Mutating a minibinder against a MarR family regulator

The target is a MarR family DNA-binding transcriptional regulator from Alphaproteobacteria, possibly a single domain of it: MNDDSVRGDGAVQPVFDLTQFTPYKLALAAQLLSEALARQYRQRFGISIPDWRVLVHLSHSGGASVRDIETSVVMEKSKVSRAASRLEGRGLVAKRPHPEDKRLVHLSLTPEGQALVAEIQPLALTLQAQIEADLGAGFADFAKALDLLADKYNLQGG

The starting binder has 86 residues: MKEKPAFLVVTVKKENAEKIIKLLEKSNTPKKALELAEEGKIKVTAEDEVLKKFKEGKLRFDSPKPERIYEFGDNVYLLYKVYLKE

Predicted starting complex, target first:
């Protein structure tokens, strides 16, 4: 471990403009883009952003526990649980006790939930196309940078 | 006054995709897409303003060919660039 954290030499560090802090800008952009998509599906399908995040994860994973979703979609456990209950109440998600650990709840999409994801996915494709058009020639470098950061800082760090 | 670019997706069952792509390409694409949607042979998805203009016959498609084609499950998604007048 190179320990430069204890320099203690009194050197003046440049003032960092926190509004230019990359994680802050990424979080803001992600929130704004999520809302742009939600404006197109919220009233059409009665789906909130938390509902949509659960649906998308289950579509990709084939099934998951509440804890798995909490970790993957960066949502509080209580929000995941409430979204799952709303989606179950609408027949879009099925809850089952985990066969090997009854303390765990296994979530999966019903056929109706799969059909709903398939109906919303084209809206996501139109937003993606608009982002690419807005960024123009810069999109390829942007996408590569996102992949690089995701690889560098993934939690498996392994 | 300039046209605004936007995007629209045509969804079709995978088994019918090649036939539908050819029909859209060799026809007046906006009119044919509207006819096929009204017949239930395709679904058209877009933002509300774009979808409204599509249904009114007031969109211009950039090309009779899709800009991109995606597959998911039993469906094929045809992405088209379209234009609205401001």
């Amino acid at each position: 471990m190179n320990d430069d954290s204890v320099r203690g030499d009194g050197a003046v560090q440049p003032v960092f403009d926190l509004t230019q802090f990359t994680p802050y800008k990424l979080a803001l952009a992600a929130q704004l883009l999520s809302e742009a998509l939600a404006r197109q599906y919220r009233q059409r399908f009665g789906i909130s952003i938390p509902d949509w995040r659960v649906l998308v994860h289950l579509s990709h994973s084939g099934g998951a526990s509440v804890r798995d979703i909490e970790t993957s979609v960066v949502m509080e456990k209580s929000k995941v649980s409430r979204a799952a209950s709303r989606l179950e109440g609408r027949g879009l998600v099925a809850k089952r006790p985990h066969p090997e650990d009854k303390r765990l709840v296994h979530l999966s999409l019903t056929p109706e939930g799969q059909a709903l994801v398939a109906e919303i996915q084209p809206l996501a494709l139109t937003l993606q196309a608009q982002i690419e058009a807005d960024l123009g020639a810069g999109f390829a470098d942007f996408a590569k940078a996102l992949d690089l950061l995701a690889d560098k800082y993934n939690l498996q760090g392994g | 006054m300039k046209e605004k670019p936007a995007f629209l997706v045509v969804t079709v069952k995978k088994e019918n995709a090649e036939k539908i792509i050819k029909l859209l390409e060799k026809s007046n694409t906006p009119k044919k897409a509207l006819e096929l949607a009204e017949e239930g042979k395709i679904k058209v998805t877009a933002e509300d303003e774009v979808l409204k203009k599509f249904k009114e016959g007031k969109l211009r498609f950039d090309s009779p060919k899709p800009e991109r084609i995606y597959e998911f499950g039993d469906n094929v998604y045809l992405l088209y660039k379209v234009y609205l007048k401001e």

All structures and outcomes are computed rather than measured, with each mutation's effect inferred from how a model scores the predicted interface.

What does A46V/L51P/N75S/Y77W do to the starting binder, the first template? It is predicted to impair binding and is dropped. In the binder's fourth strand, Trp77 keeps tyrosine's contacts with target Pro122 and Leu125 and adds Gln121, while Ser75 loses a faint contact with target Ala118. The loop residue Val46 preserves a backbone hydrogen bond to target Arg44. Pro51 may disturb the binder's third helix, but no single cause is isolated.

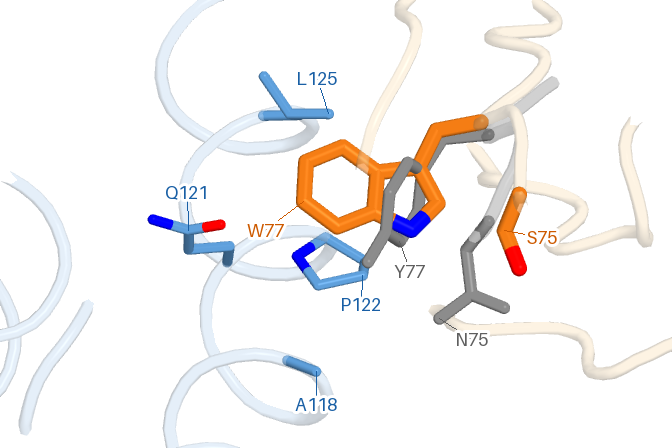
Y77W and N75S near target Ala118, Gln121, Pro122 and Leu125, with old side chains gray, new ones orange and target residues blue. Each close-up shows one of several predicted models, with close polar atoms joined by dashes; the description keeps to bonds found in a majority of the models.

How does K43M, in the binder's second strand, fare? The score is essentially unchanged, so the template stays. Lys43 forms a salt bridge with target Glu119, whereas the uncharged methionine simply rests against that residue, suggesting that the charge pair is dispensable.

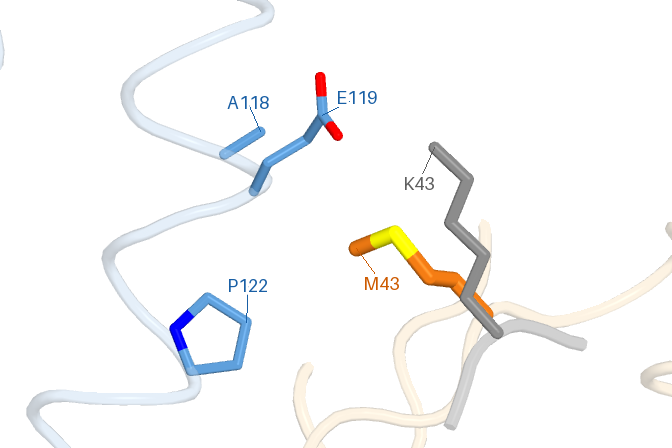
K43M beside target Ala118, Glu119 and Pro122.

What follows from F7M/K43R? This mutant is far inferior by the score and is discarded. In the template, Phe7 of the first strand lies across target Thr126, Ala129, Gln130 and Ala133, and Lys43 pairs with target Glu119. The mutant cannot be placed reliably on the target, so its new contacts are unknown.

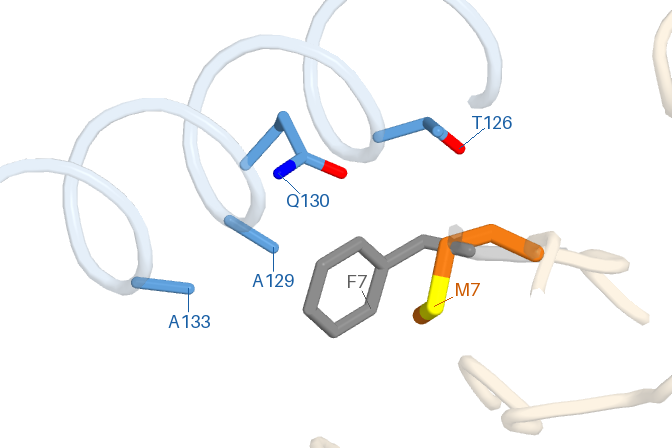
F7M with target Thr126, Ala129, Gln130 and Ala133.

And K43R alone? It is computed to be about neutral and is not kept. Arginine trades the salt bridge to target Glu119 for a hydrogen bond to the backbone of Ala118. This implicates F7M in the preceding loss, perhaps because flexible methionine cannot replace a flat ring against the target helix.

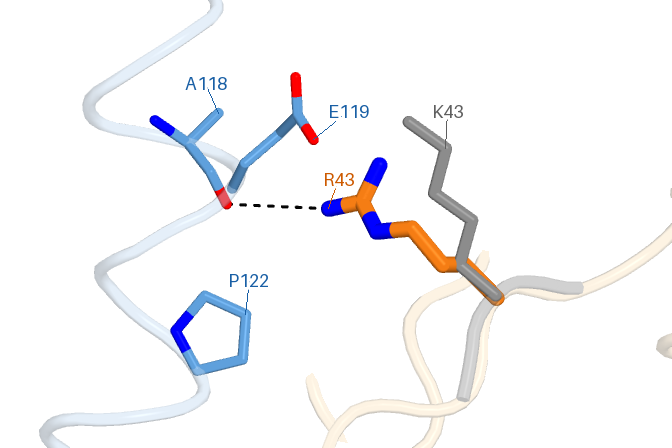
K43R near target Ala118, Glu119 and Pro122.

What is the effect of P5L, in the binder's first strand? It is predicted to improve binding, and this mutant becomes the template. Proline only grazes target Gln130, and leucine brushes Ala133 as well. Such light contacts explain little, although leucine may also suit a strand better than proline does.

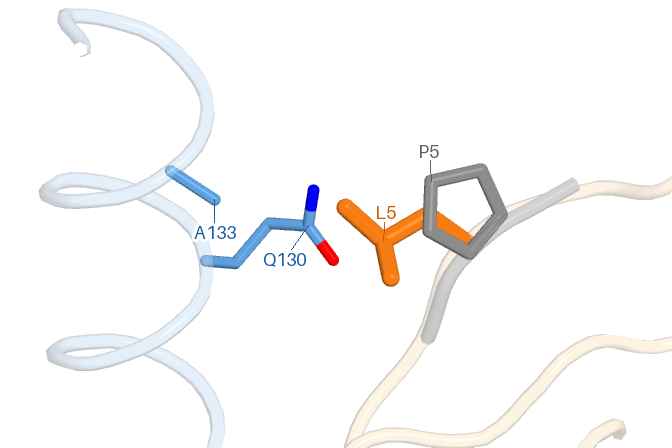
P5L beside target Gln130 and Ala133.

How does R68L/L79R compare? It is computed to be unfavorable and is set aside. Leu68, in the binder's third strand, gives up arginine's salt bridge to target Glu132. Arg79, in the fourth, takes over that bridge, keeps leucine's contact with target Ala129, and both contacts Leu125 and hydrogen-bonds to its backbone. Placing a charge on this nonpolar patch may cost more than the new bonds return.

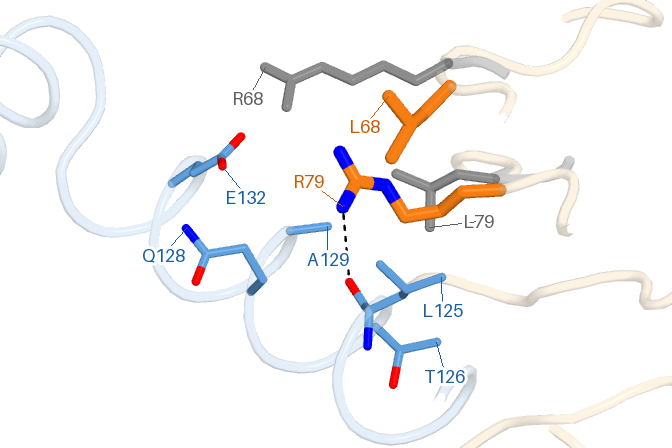
L79R and R68L with target Leu125, Ala129 and Glu132.

What does E47D/L51E bring? The mutant is superior by the score, and both mutations are carried forward. The binder's loop residue 47 lies against target Gln40 before and after shortening. In its third helix, Leu51 has no lasting partner, whereas Glu51 joins Asp48 in forming salt bridges with target Arg44. That added charge pairing is the likelier explanation, though the mutations are not tested separately.

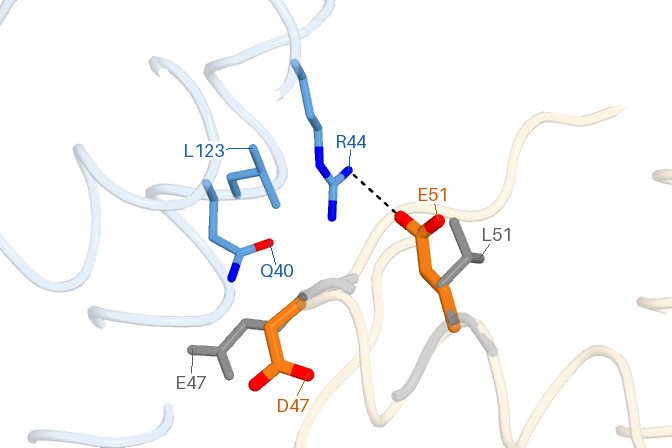
E47D and L51E near target Gln40, Arg44 and Leu123.

What happens with L5M/A46L/E51N/F72M? It is predicted to impair binding severely, and the template stands. The binder's neutral Asn51 loses the salt bridge to target Arg44, although Leu46 keeps the backbone hydrogen bond there. Binder Met5 rests on target Gln130, and Met72 replaces an aromatic ring against target Gln121. The lost charge pair plausibly matters, but any of these mutations could contribute.

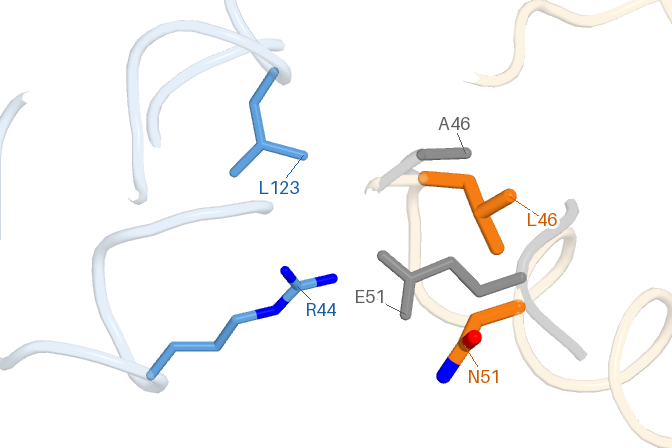
A46L and E51N beside target Arg44 and Leu123.

How does T29P fare? It scores about level with the template and is not adopted. Position 29 lies in the binder's second helix, where neither threonine nor proline makes sustained contact with the target, which fits the lack of change.

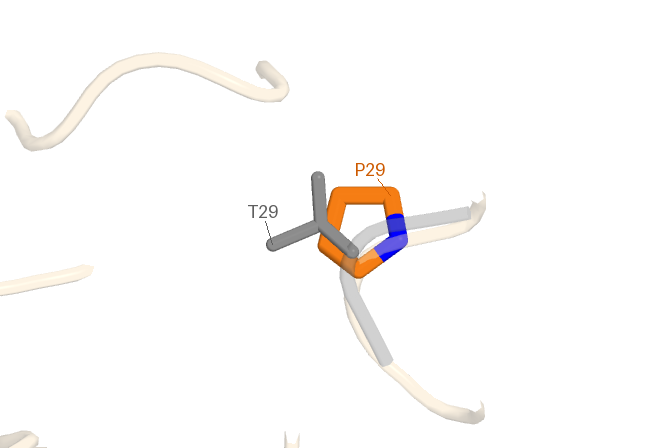
T29P, with no target residue close enough to be drawn.

What does Y77W do on its own? Predicted binding hardly changes, so tyrosine stays. The larger ring extends from target Pro122 and Leu125 to Ala118 and Gln121, and binder Phe72 gains contact with target Val117 and Ala118. More contact evidently need not mean a better design. The first mutant's loss therefore probably involves its other mutations.

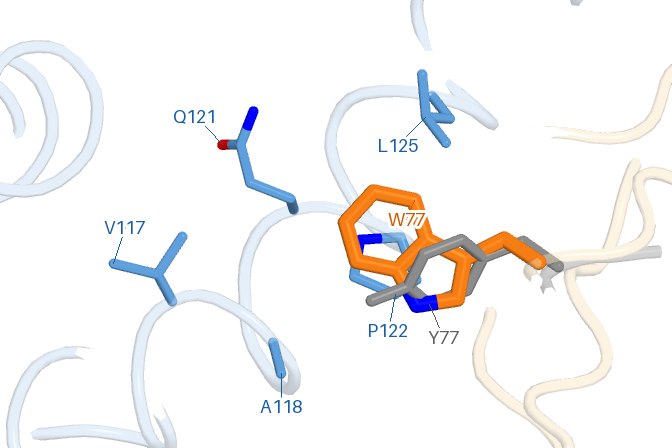
Y77W among target Val117, Ala118, Gln121, Pro122 and Leu125.

What comes of A46G/F72Y/D74N/N75L? The set is computed to be favorable and enters the template. In the binder's third strand, Tyr72 keeps phenylalanine's contact with target Gln121, lies against Ala118 and hydrogen-bonds to Ser59, while binder Tyr77 gains a hydrogen bond to Gln121. Elsewhere in the binder, Gly46 retains the backbone bond to target Arg44, Leu75 skims target Ala118, and loop position 74 still has no steady partner. The new hydroxyl is a plausible cause, but credit belongs to the set.

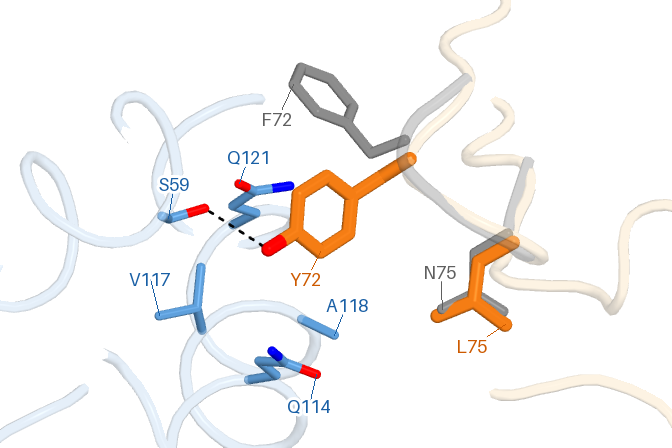
F72Y and N75L near target Ser59, Ala118 and Gln121.

Where does D47E/Y77R stand? It is inferior by the score and is rejected. Binder Glu47 still meets target Gln40. Arg77 preserves tyrosine's hydrogen bonds to target Gln121 and the Ala118 backbone, along with its contacts at Pro122 and Leu125, but no longer packs against Gln121. A ring may suit this largely nonpolar surface better than a charged chain, though the reversal at binder position 47 could also matter.

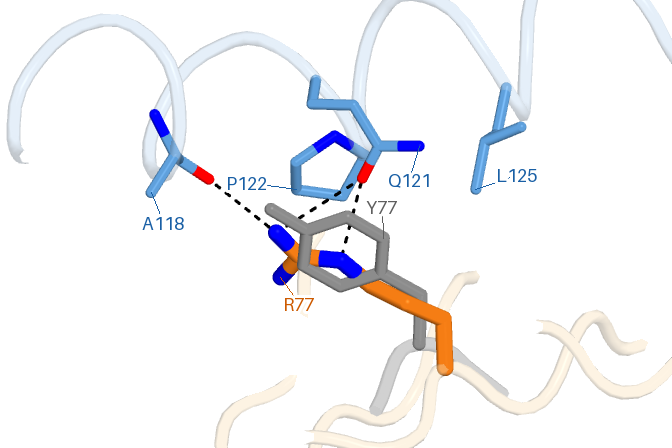
Y77R with target Ala118, Gln121, Pro122 and Leu125.

What about F7W/R68F? The pair is predicted to impair binding, and neither mutation is kept. Binder Trp7 retains target Thr126, Ala129 and Gln130 and gains a hydrogen bond to Gln130, but loses Ala133. Binder Phe68 forfeits the bridge to target Glu132. The binder's Tyr77 also loses its hydrogen bond to target Gln121, and its Leu79 shifts from target Ala129 to Leu125, suggesting that the new rings alter how the sheet sits.

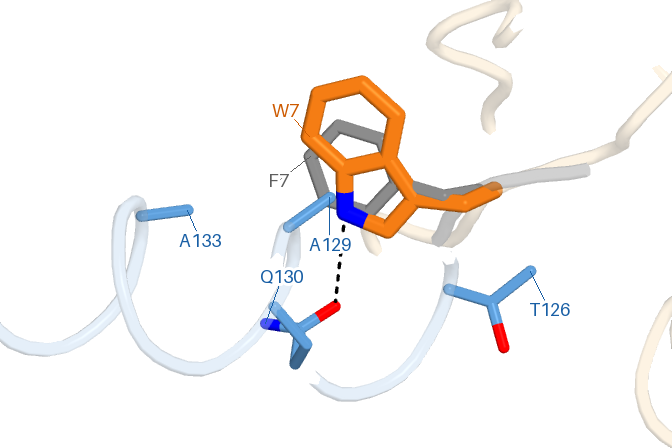
F7W beside target Thr126, Ala129, Gln130 and Ala133.

How does the binder respond to F7R/L8F/K43S/E51A? The change is computed to be strongly unfavorable and is discarded. It puts a charge in place of the Phe7 ring, enlarges Leu8, which only brushes target Thr126, and removes the side chains that pair with target Glu119 and Arg44. No trustworthy arrangement of the complex emerges, so the cause is uncertain, but the result echoes the mutant containing F7M.

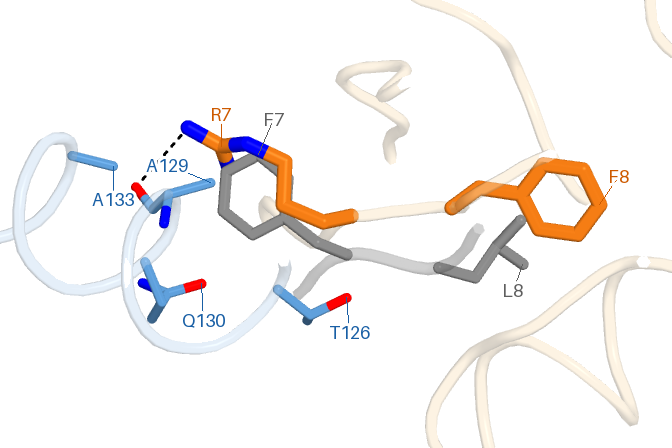
F7R and L8F with target Thr126, Ala129, Gln130 and Ala133.

What does the charge reversal R68E do? It leaves the score about the same, and Arg68 remains. The salt bridge to target Glu132 disappears, and glutamate finds no stable replacement. That bridge thus seems to add little, which shifts suspicion toward L79R and F7W in the earlier pairs, without proving either responsible.

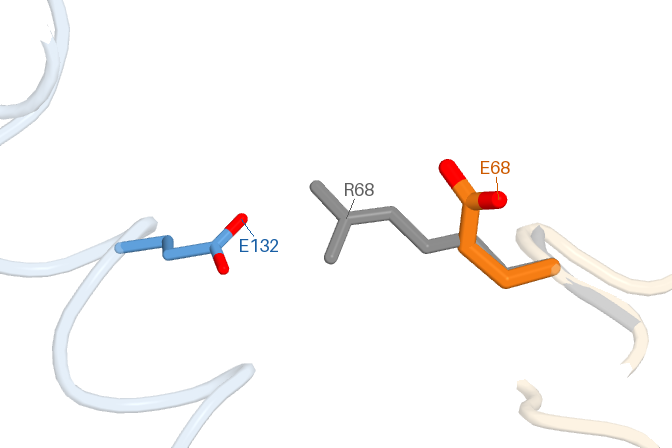
R68E near target Glu132.

What results from E51W/Y72L? By the score it is inferior, so the template is retained. Binder Trp51 loses the salt bridge to target Arg44 and finds no other steady partner. Binder Leu72 gives up the hydrogen bond to target Ser59 and the contact with Ala118, and scarcely reaches Gln121. Either mutation could explain the decline.

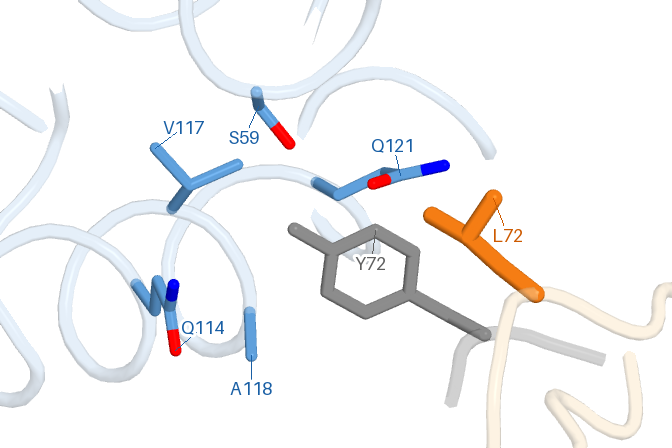
Y72L beside target Ser59, Ala118 and Gln121.

The best design carries P5L/A46G/E47D/L51E/F72Y/D74N/N75L. It is far superior to the start by the score, and its interface is predicted with confidence.

Its sequence is: MKEKLAFLVVTVKKENAEKIIKLLEKSNTPKKALELAEEGKIKVTGDDEVEKKFKEGKLRFDSPKPERIYEYGNLVYLLYKVYLKE

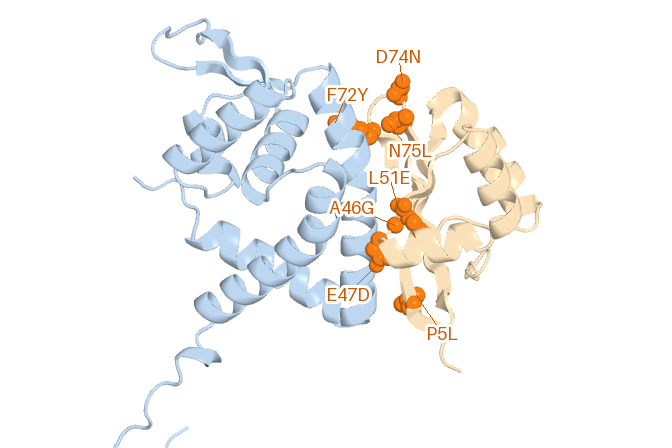
The whole final complex, with the target pale blue, the binder pale orange and side chains that differ from the start as orange spheres.

The predictions favor a binder that lays a mostly nonpolar sheet along the target helix from Ala118 to Ala133. Binder position 7 appears to want phenylalanine, since every mutant replacing it scores lower. Position 77 accepts tyrosine or tryptophan over target Pro122 and Leu125, and leucine is preferred to proline at binder position 5. The binder's Val9, Thr45, Tyr70 and Leu79 complete this face, though none is tested alone.

On evidence from combined mutations, the predictions also favor binder Tyr72 reaching target Ser59, and an acidic Glu51 joining binder Asp48 at target Arg44. The salt bridges from binder positions 43 and 68 appear optional. The changes to avoid are replacing binder Phe7, removing the acid at 51 or the ring at 72, and probably putting arginine at 77 or 79.